Nanobody variants against a Ramlibacter DUF4157 domain-containing protein

The binder covered a largely helical surface of a DUF4157 domain-containing protein from Ramlibacter, where aromatic and aliphatic side chains lay among several charged ones. All structures and effects on binding were computed rather than measured.

Target sequence: MRIVSTSLLFWADGMTVAPGLVFVHPRVRTDAGLLAHEAVHCRQMREVGLLRFWWFYFTCPAFRLWAEVEAYRVSLRHQPSGVRHFARALAHGYLLRITPAQAESLLRG

Starting nanobody (VHH): QLQLVESGGGLVQAGGSMRLSCAASRNIRNDSVGWHRQAPGKQRELVAKIILEFPIYADSVKGRFTISRDNTKNTVYLQMNSLKVEDTAVYYCAALDFYDYREYWGQGTQVTVSS

Predicted starting complex, target first:
């Protein structure tokens, strides 16, 4: 997995653009939980296919919910104290119809 | 409230095959539905999951297990081939309900693989 650090990610701490290519903000470039989260997206893209992943990610909320819940559960394993932060990120950052309370329940699984 | 009922577990000899079924109480077309297993003394682990038309497998079962979904019967299947003793576990069906954003679990079905 190739990691590119850039300050141009003002909307997110990290972004997986393809299997094996992840962009991260410099302030979190050594955050193992963030990198593990983005590695989940790399695996998802490898299994689903890059173009299919992005098509369903942007057009199907059910697919997007699945993708981000799987990745945030990995984040939670690395930083268990961050559950409220991850829940808020999931609830507000992905155009999903969920509350932070619903997101927290999903992440605690 | 989504209800999930597993069936098809039991005893099988190593090298054998078994099919598990997970019947849902409603249409599950938009839900993420899958199978987890827990062996005695171990943590529960993902075995296989299906989202839309995309199956996802744990590395330990790739090539041996196949997950499929029949949306007309609201049922998810796990076909397990070339079974090994280490596949012995309680297998749970779990679904992420897209409409109420909760995860639902079945009661589990025992799969025992004997040498």
């Amino acid at each position: 997995m190739r990691i590119v650090s850039t300050s141009l990610l003002f909307w997110a701490d990290g972004m997986t653009v393809a299997p094996g290519l992840v962009f991260v903000h410099p302030r979190v470039r050594t955050d193992a939980g963030l990198l593990a989260h983005e590695a989940v997206h790399c695996r998802q893209m490898r299994e689903v296919g890059l173009l299919r992943f992005w098509w369903f990610y942007f057009t199907c909320p059910a697919f997007r919910l699945w993708a981000e819940v799987e990745a945030y559960r990995v984040s939670l394993r690395h930083q268990p104290s961050g559950v409220r932060h991850f829940a808020r990120a999931l609830a507000h950052g992905y155009l999903l119809r969920i509350t932070p309370a619903q997101a927290e329940s999903l992440l605690r699984g | 409230q989504l209800q999930l009922v597993e069936s098809g577990g039991g005893l099988v000899q190593a090298g054998g095959s078994m099919r598990l079924s997970c019947a849902a109480s409603r249409n599950i077309r938009n839900d993420s539905v899958g199978w987890h297993r827990q062996a005695p003394g171990k943590q529960r682990e993902l075995v296989a999951k299906i989202i839309l038309e995309f199956p996802i497998y744990a590395d330990s079962v790739k090539g041996r297990f196949t997950i499929s979904r029949d949306n007309t019967k609201n049922t998810v299947y796990l076909q397990m081939n070339s079974l090994k003793v280490e596949d012995t576990a309680v297998y749970y069906c779990a679904a992420l309900d897209f409409y109420d954003y909760r995860e639902y679990w079945g009661q589990g079905t025992q799969v025992t693989v004997s040498s």

Residues were numbered sequentially along each chain, without an antibody scheme. Initially, the binder's CDR2 covered target F56, F63 and W66, while CDR3 lay over L65, I98 and L106. Binder K49, K62 and E103 formed salt bridges with target E70, E47 and R73, respectively. Each candidate was made from, and compared with, the best sequence so far, termed the working design.

1. Introducing R29→D and E53→I into the binder lowered its predicted affinity. Neither R29 in CDR1 nor E53 in CDR2 had touched the target consistently, so direct contacts did not explain the decline. The candidate could not be placed reliably on the target, and the starting sequence was kept.

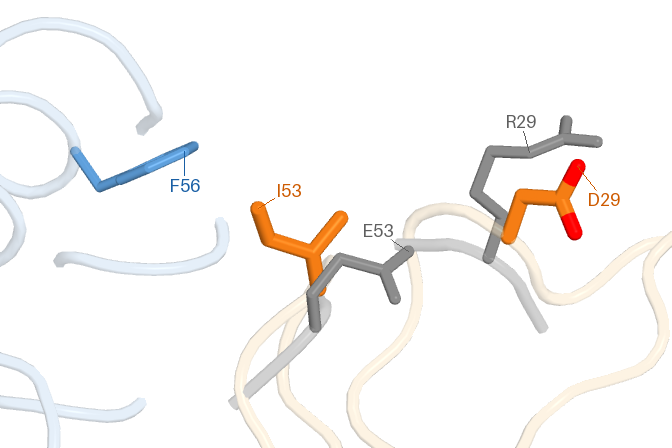
E53→I and R29→D are shown with target F56, with old side chains in gray, new ones in orange and the target in blue. In every panel, a dashed line is a polar contact in that particular model; the text follows the consensus of the predictions, so the two can differ.

2. With F54→W and D100→Y, affinity was expected to decrease. In CDR2, F54 had nestled among target V48, R52, F56 and F63, whereas D100 in CDR3 only grazed Q102. The larger indole may have fitted poorly, but the new geometry was uncertain and either mutation could have been responsible. Both were dropped.

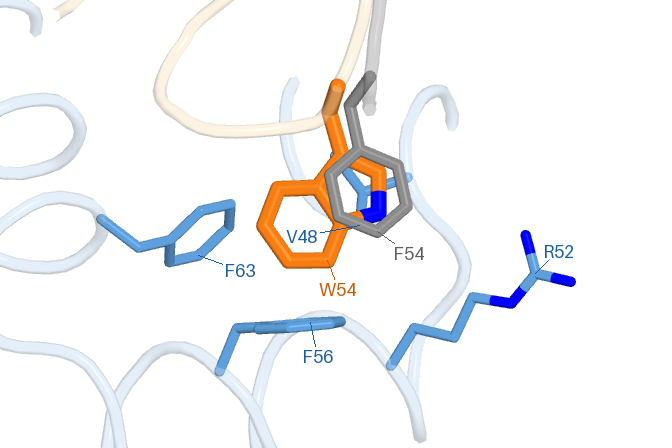
F54→W is laid onto the earlier design's pose beside target V48, R52, F56 and F63.

3. The I56→H, L96→W candidate was assessed next, and its modelled binding was weaker than that of the working design. Binder I56 (CDR2) had rested against target E47 and W66, and binder L96 (CDR3) against L65 and L106. Added polarity at the first site or bulk at the second may have disturbed packing, although no dependable arrangement emerged. Neither mutation was kept.

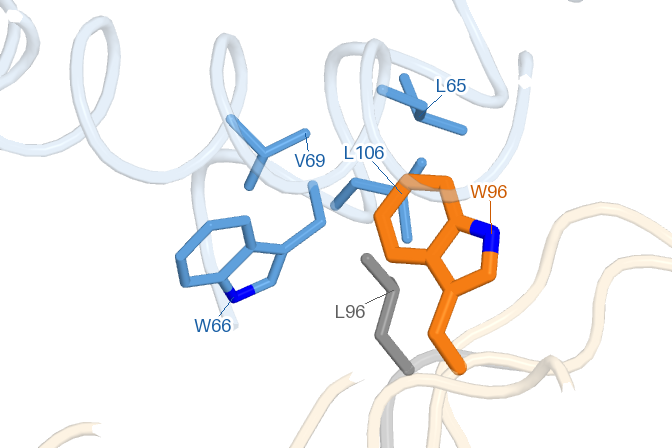
Binder L96→W is shown with target L65, W66, V69 and L106.

4. Against the target, the N30→S, Y101→D form was predicted to perform worse than the working design, and it was set aside. N30 in CDR1 had only brushed target A62, but Y101 in CDR3 had lain against L65, I98 and Q102. The new contacts were unresolved, though a short carboxylate seemed ill suited to this mostly nonpolar patch.

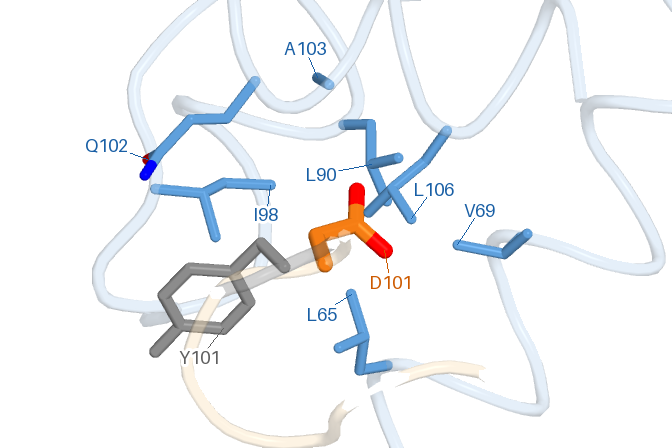
Y101→D is overlaid on the earlier pose with target L65, V69, L90, I98, Q102, A103 and L106.

5. The binder with Y57→F and Y101→R underperformed the working design in the predictions and was discarded. Y57 in CDR2 had made only marginal contact with target E47. Arginine at binder position 101 offered length but no aromatic ring for target L65 and I98, a plausible cost that the uncertain complex could not confirm.

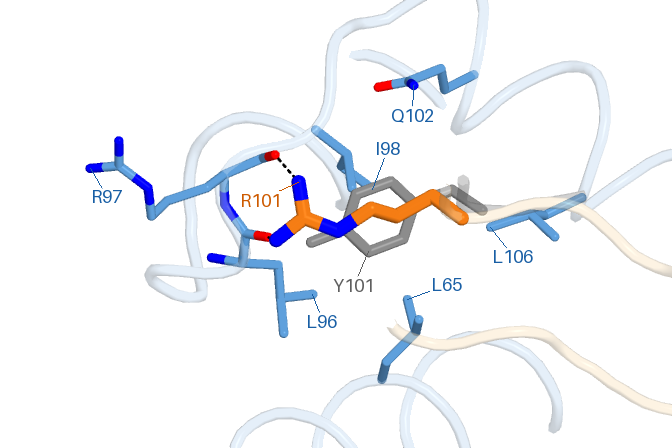
Y101→R appears with target L65, L96, R97, I98, Q102 and L106.

6. When the binder took on S32→G and Y101→F, its computed engagement with the target was impaired. Glycine removed the CDR1 side chain that had met target W66 and may have loosened the loop, while phenylalanine kept the CDR3 ring without its hydroxyl. No reliable placement was obtained, the two effects could not be separated, and the working design stood.

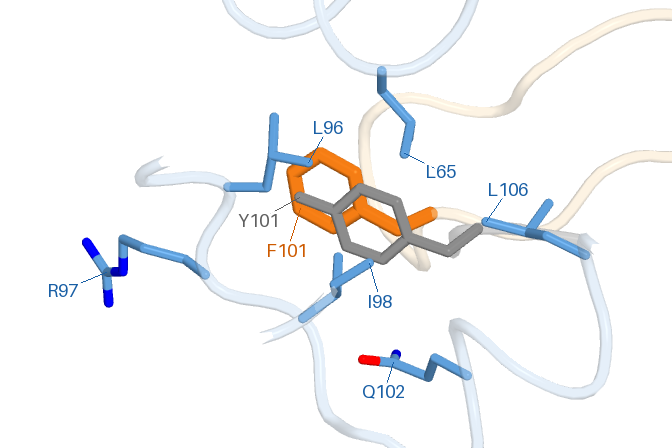
Y101→F appears with target L65, L96, R97, I98, Q102 and L106.

7. Introducing N30→D and S32→P greatly raised predicted affinity. Both CDR1 positions kept their partners, with D30 grazing target A62 and P32 resting on W66. Elsewhere, binder F98 gained target W66 and L106, binder L96 lost L65 and L106, binder L52 lost C60, and binder K49 approached the like-charged R43. Proline may have stiffened the loop while offering a nonpolar ring to the tryptophan, but its effect was not isolated from that of D30. This candidate became the working design.

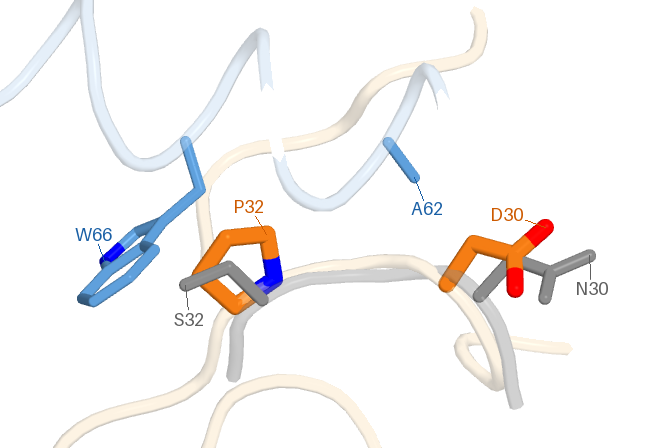
S32→P and N30→D are shown with target A62 and W66.

8. With Y57→F and E103→Y, affinity was expected to fall sharply. Binder Y57 had no consistent contact by this stage, whereas E103 in CDR3 had paired with target R73 and touched G109. Loss of that salt bridge was the likelier cause, though the candidate's position on the target was unclear. It was not retained.

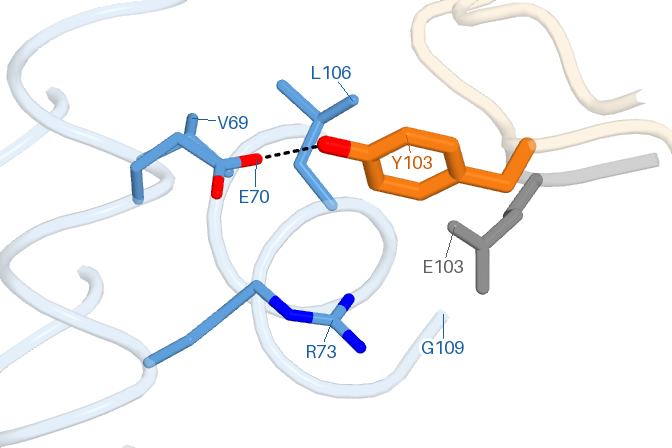
E103→Y is shown with target V69, E70, R73, L106 and G109.

9. For the F98→I, Y101→I candidate, modelled binding was far weaker than that of the working design. Binder F98 had spanned target A62, L65, W66 and L106. Binder Y101 had contacted L65, I98, Q102 and L106, with a backbone hydrogen bond to S105. Smaller, branched side chains probably could not cover the same surface, although their contacts remained undefined. Both aromatics stayed.

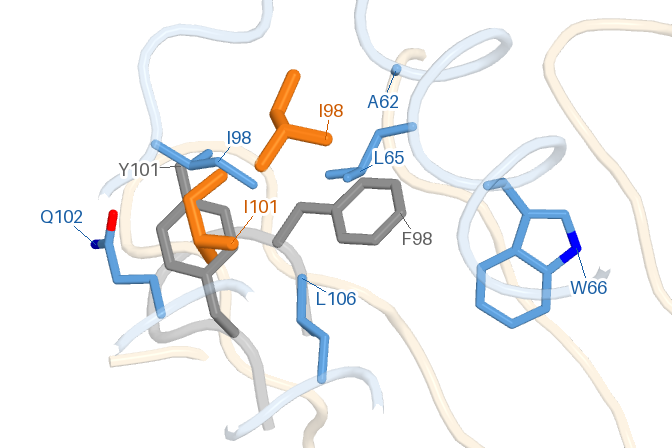
Y101→I and F98→I appear with target A62, L65, W66, I98, Q102 and L106.

10. The P32→N, I51→P form was predicted to perform far worse than the working design and was dropped. Both original residues had leaned on target W66. Asparagine made one site polar, and proline may have distorted CDR2 at the other, but there was no trustworthy complex in which to check either idea.

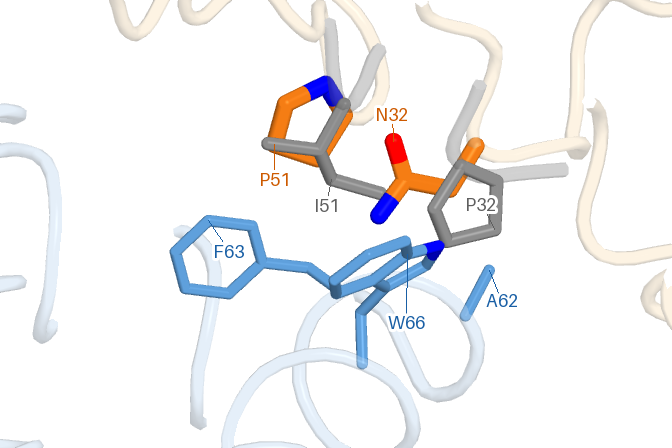
I51→P and P32→N are shown with target A62, F63 and W66.

11. The binder with L52→Y and I56→R fell far short of the working design in predicted binding. In CDR2, L52 had met target F56 and F63, and I56 had met E47 and W66. Larger, more polar residues may have disrupted this packing, despite the chance for arginine to pair with E47. The binding mode was unresolved, and neither mutation was kept.

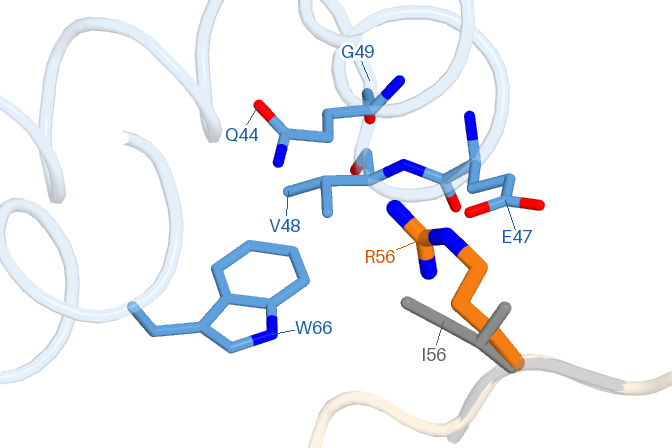
I56→R is laid onto the earlier pose beside target Q44, E47, V48, G49 and W66.

12. When the binder took on D30→T and K49→R, its computed engagement was severely impaired. Binder D30 had only skimmed target A62, while K49 in CDR2 had bridged to E70 near R43. Arginine preserved the charge, so its shape, or the loss of D30, may have mattered. The candidate gave no dependable complex and was discarded.

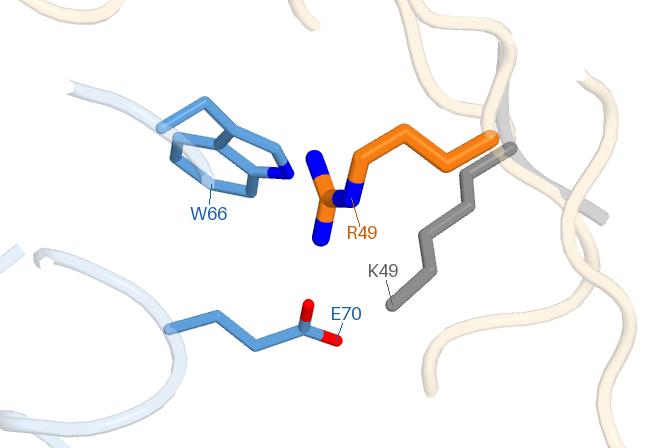
K49→R appears with target W66 and E70.

13. Introducing Y101→N and E103→S lowered predicted affinity by a wide margin. Together they removed the CDR3 ring that had covered target I98 and L106 and the charge that had paired with R73. Either loss could have contributed, and the replacements could not be positioned with confidence. The working design was unchanged.

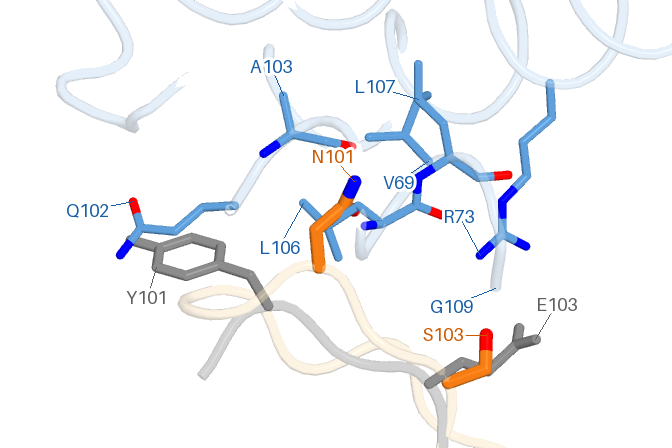
Y101→N and E103→S are overlaid on the earlier pose with target V69, R73, Q102, A103, L106, L107 and G109.

14. With D30→R and E103→A, affinity was expected to drop steeply, and both were rejected. Alanine could not maintain the salt bridge to target R73, echoing candidates 8 and 13. However, the geometry was again uncertain, and the charge reversal near target A62 may also have played a part.

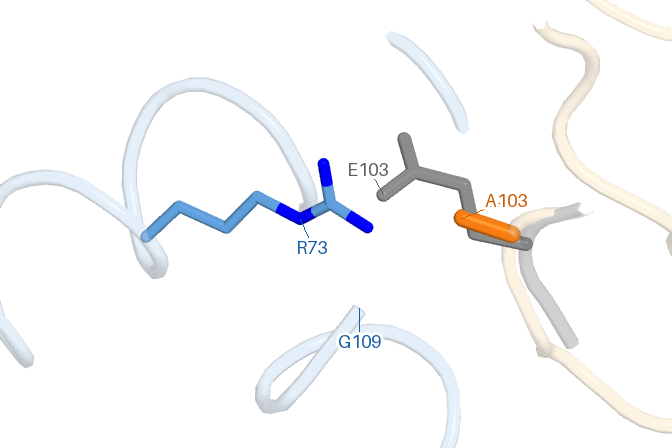
E103→A is laid onto the earlier pose beside target R73 and G109.

15. The F54→Y, E103→D candidate showed weaker modelled binding than the working design and was not kept. Binder D103 retained the salt bridge to target R73 and the contact with G109. Binder Y54 kept R52 and F56 but lost V48 and F63, suggesting that a hydroxyl suited this site poorly. Elsewhere in the binder, L96 regained target L106, Y101 lost L65, and K49 was no longer close to R43.

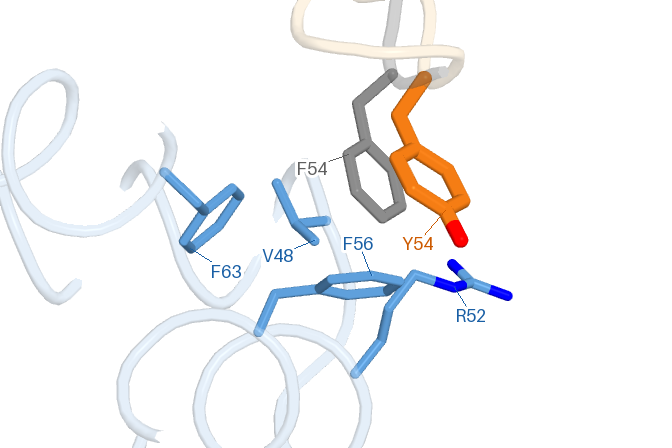
F54→Y is shown with target V48, R52, F56 and F63.

16. Against the target, the I51→V, E103→D form was predicted to perform better than the working design. Binder V51 reached target F63 as well as W66, while D103 preserved the contacts with R73 and G109. Binder L96 gained V69 and L106, and Y101 lost L65 but formed a backbone-to-backbone hydrogen bond with L106. The shorter side chains may have let the loops settle closer, although neither mutation was tested alone. Both were carried forward.

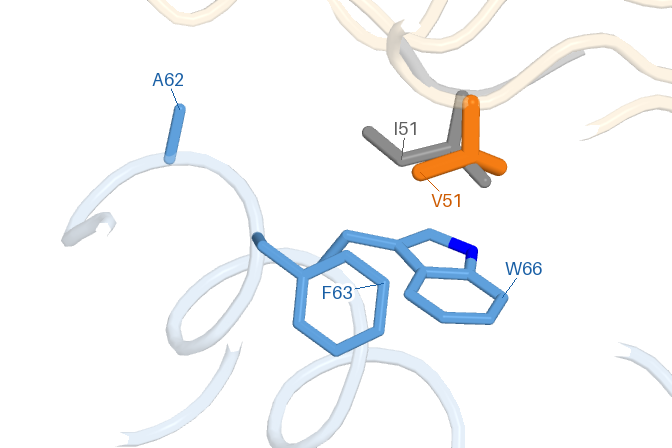
I51→V is shown with target A62, F63 and W66.

Candidate 16, carrying N30→D, S32→P, I51→V and E103→D, was the best overall. Its predicted binding was far better than that of the starting design, and its interface was modelled with moderate confidence.

Final sequence: QLQLVESGGGLVQAGGSMRLSCAASRNIRDDPVGWHRQAPGKQRELVAKIVLEFPIYADSVKGRFTISRDNTKNTVYLQMNSLKVEDTAVYYCAALDFYDYRDYWGQGTQVTVSS

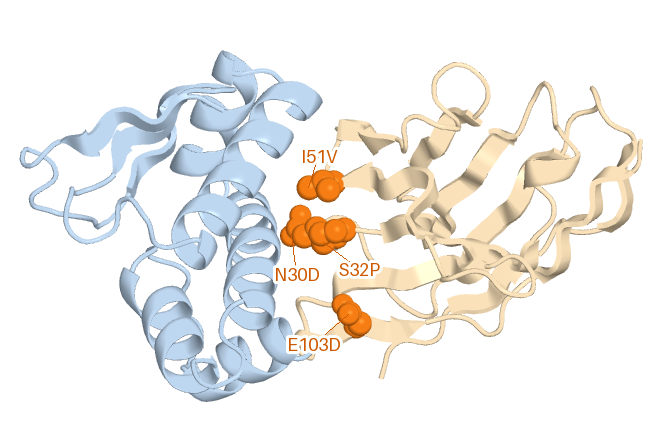
The final complex is shown with the target in pale blue, the binder in pale orange and side chains differing from the start as orange spheres.

Because mutations came in pairs, preferences at single positions remained inferences. Around target F56, F63 and W66, the predictions favored nonpolar binder residues: proline at 32, valine at 51, leucine at 52, phenylalanine at 54 and isoleucine at 56. Around target L106, they favored aromatic F98 and Y101 alongside aliphatic L96 in CDR3. The preferred charged residues were lysine at 49 facing target E70 and an acidic residue at 103 facing R73, with aspartate at 30 accompanying the proline. They disfavored candidates that removed the acid at 103, replaced F98 or Y101, put arginine at 49 or proline at 51, or added bulk or polarity at 52, 54, 56 or 96.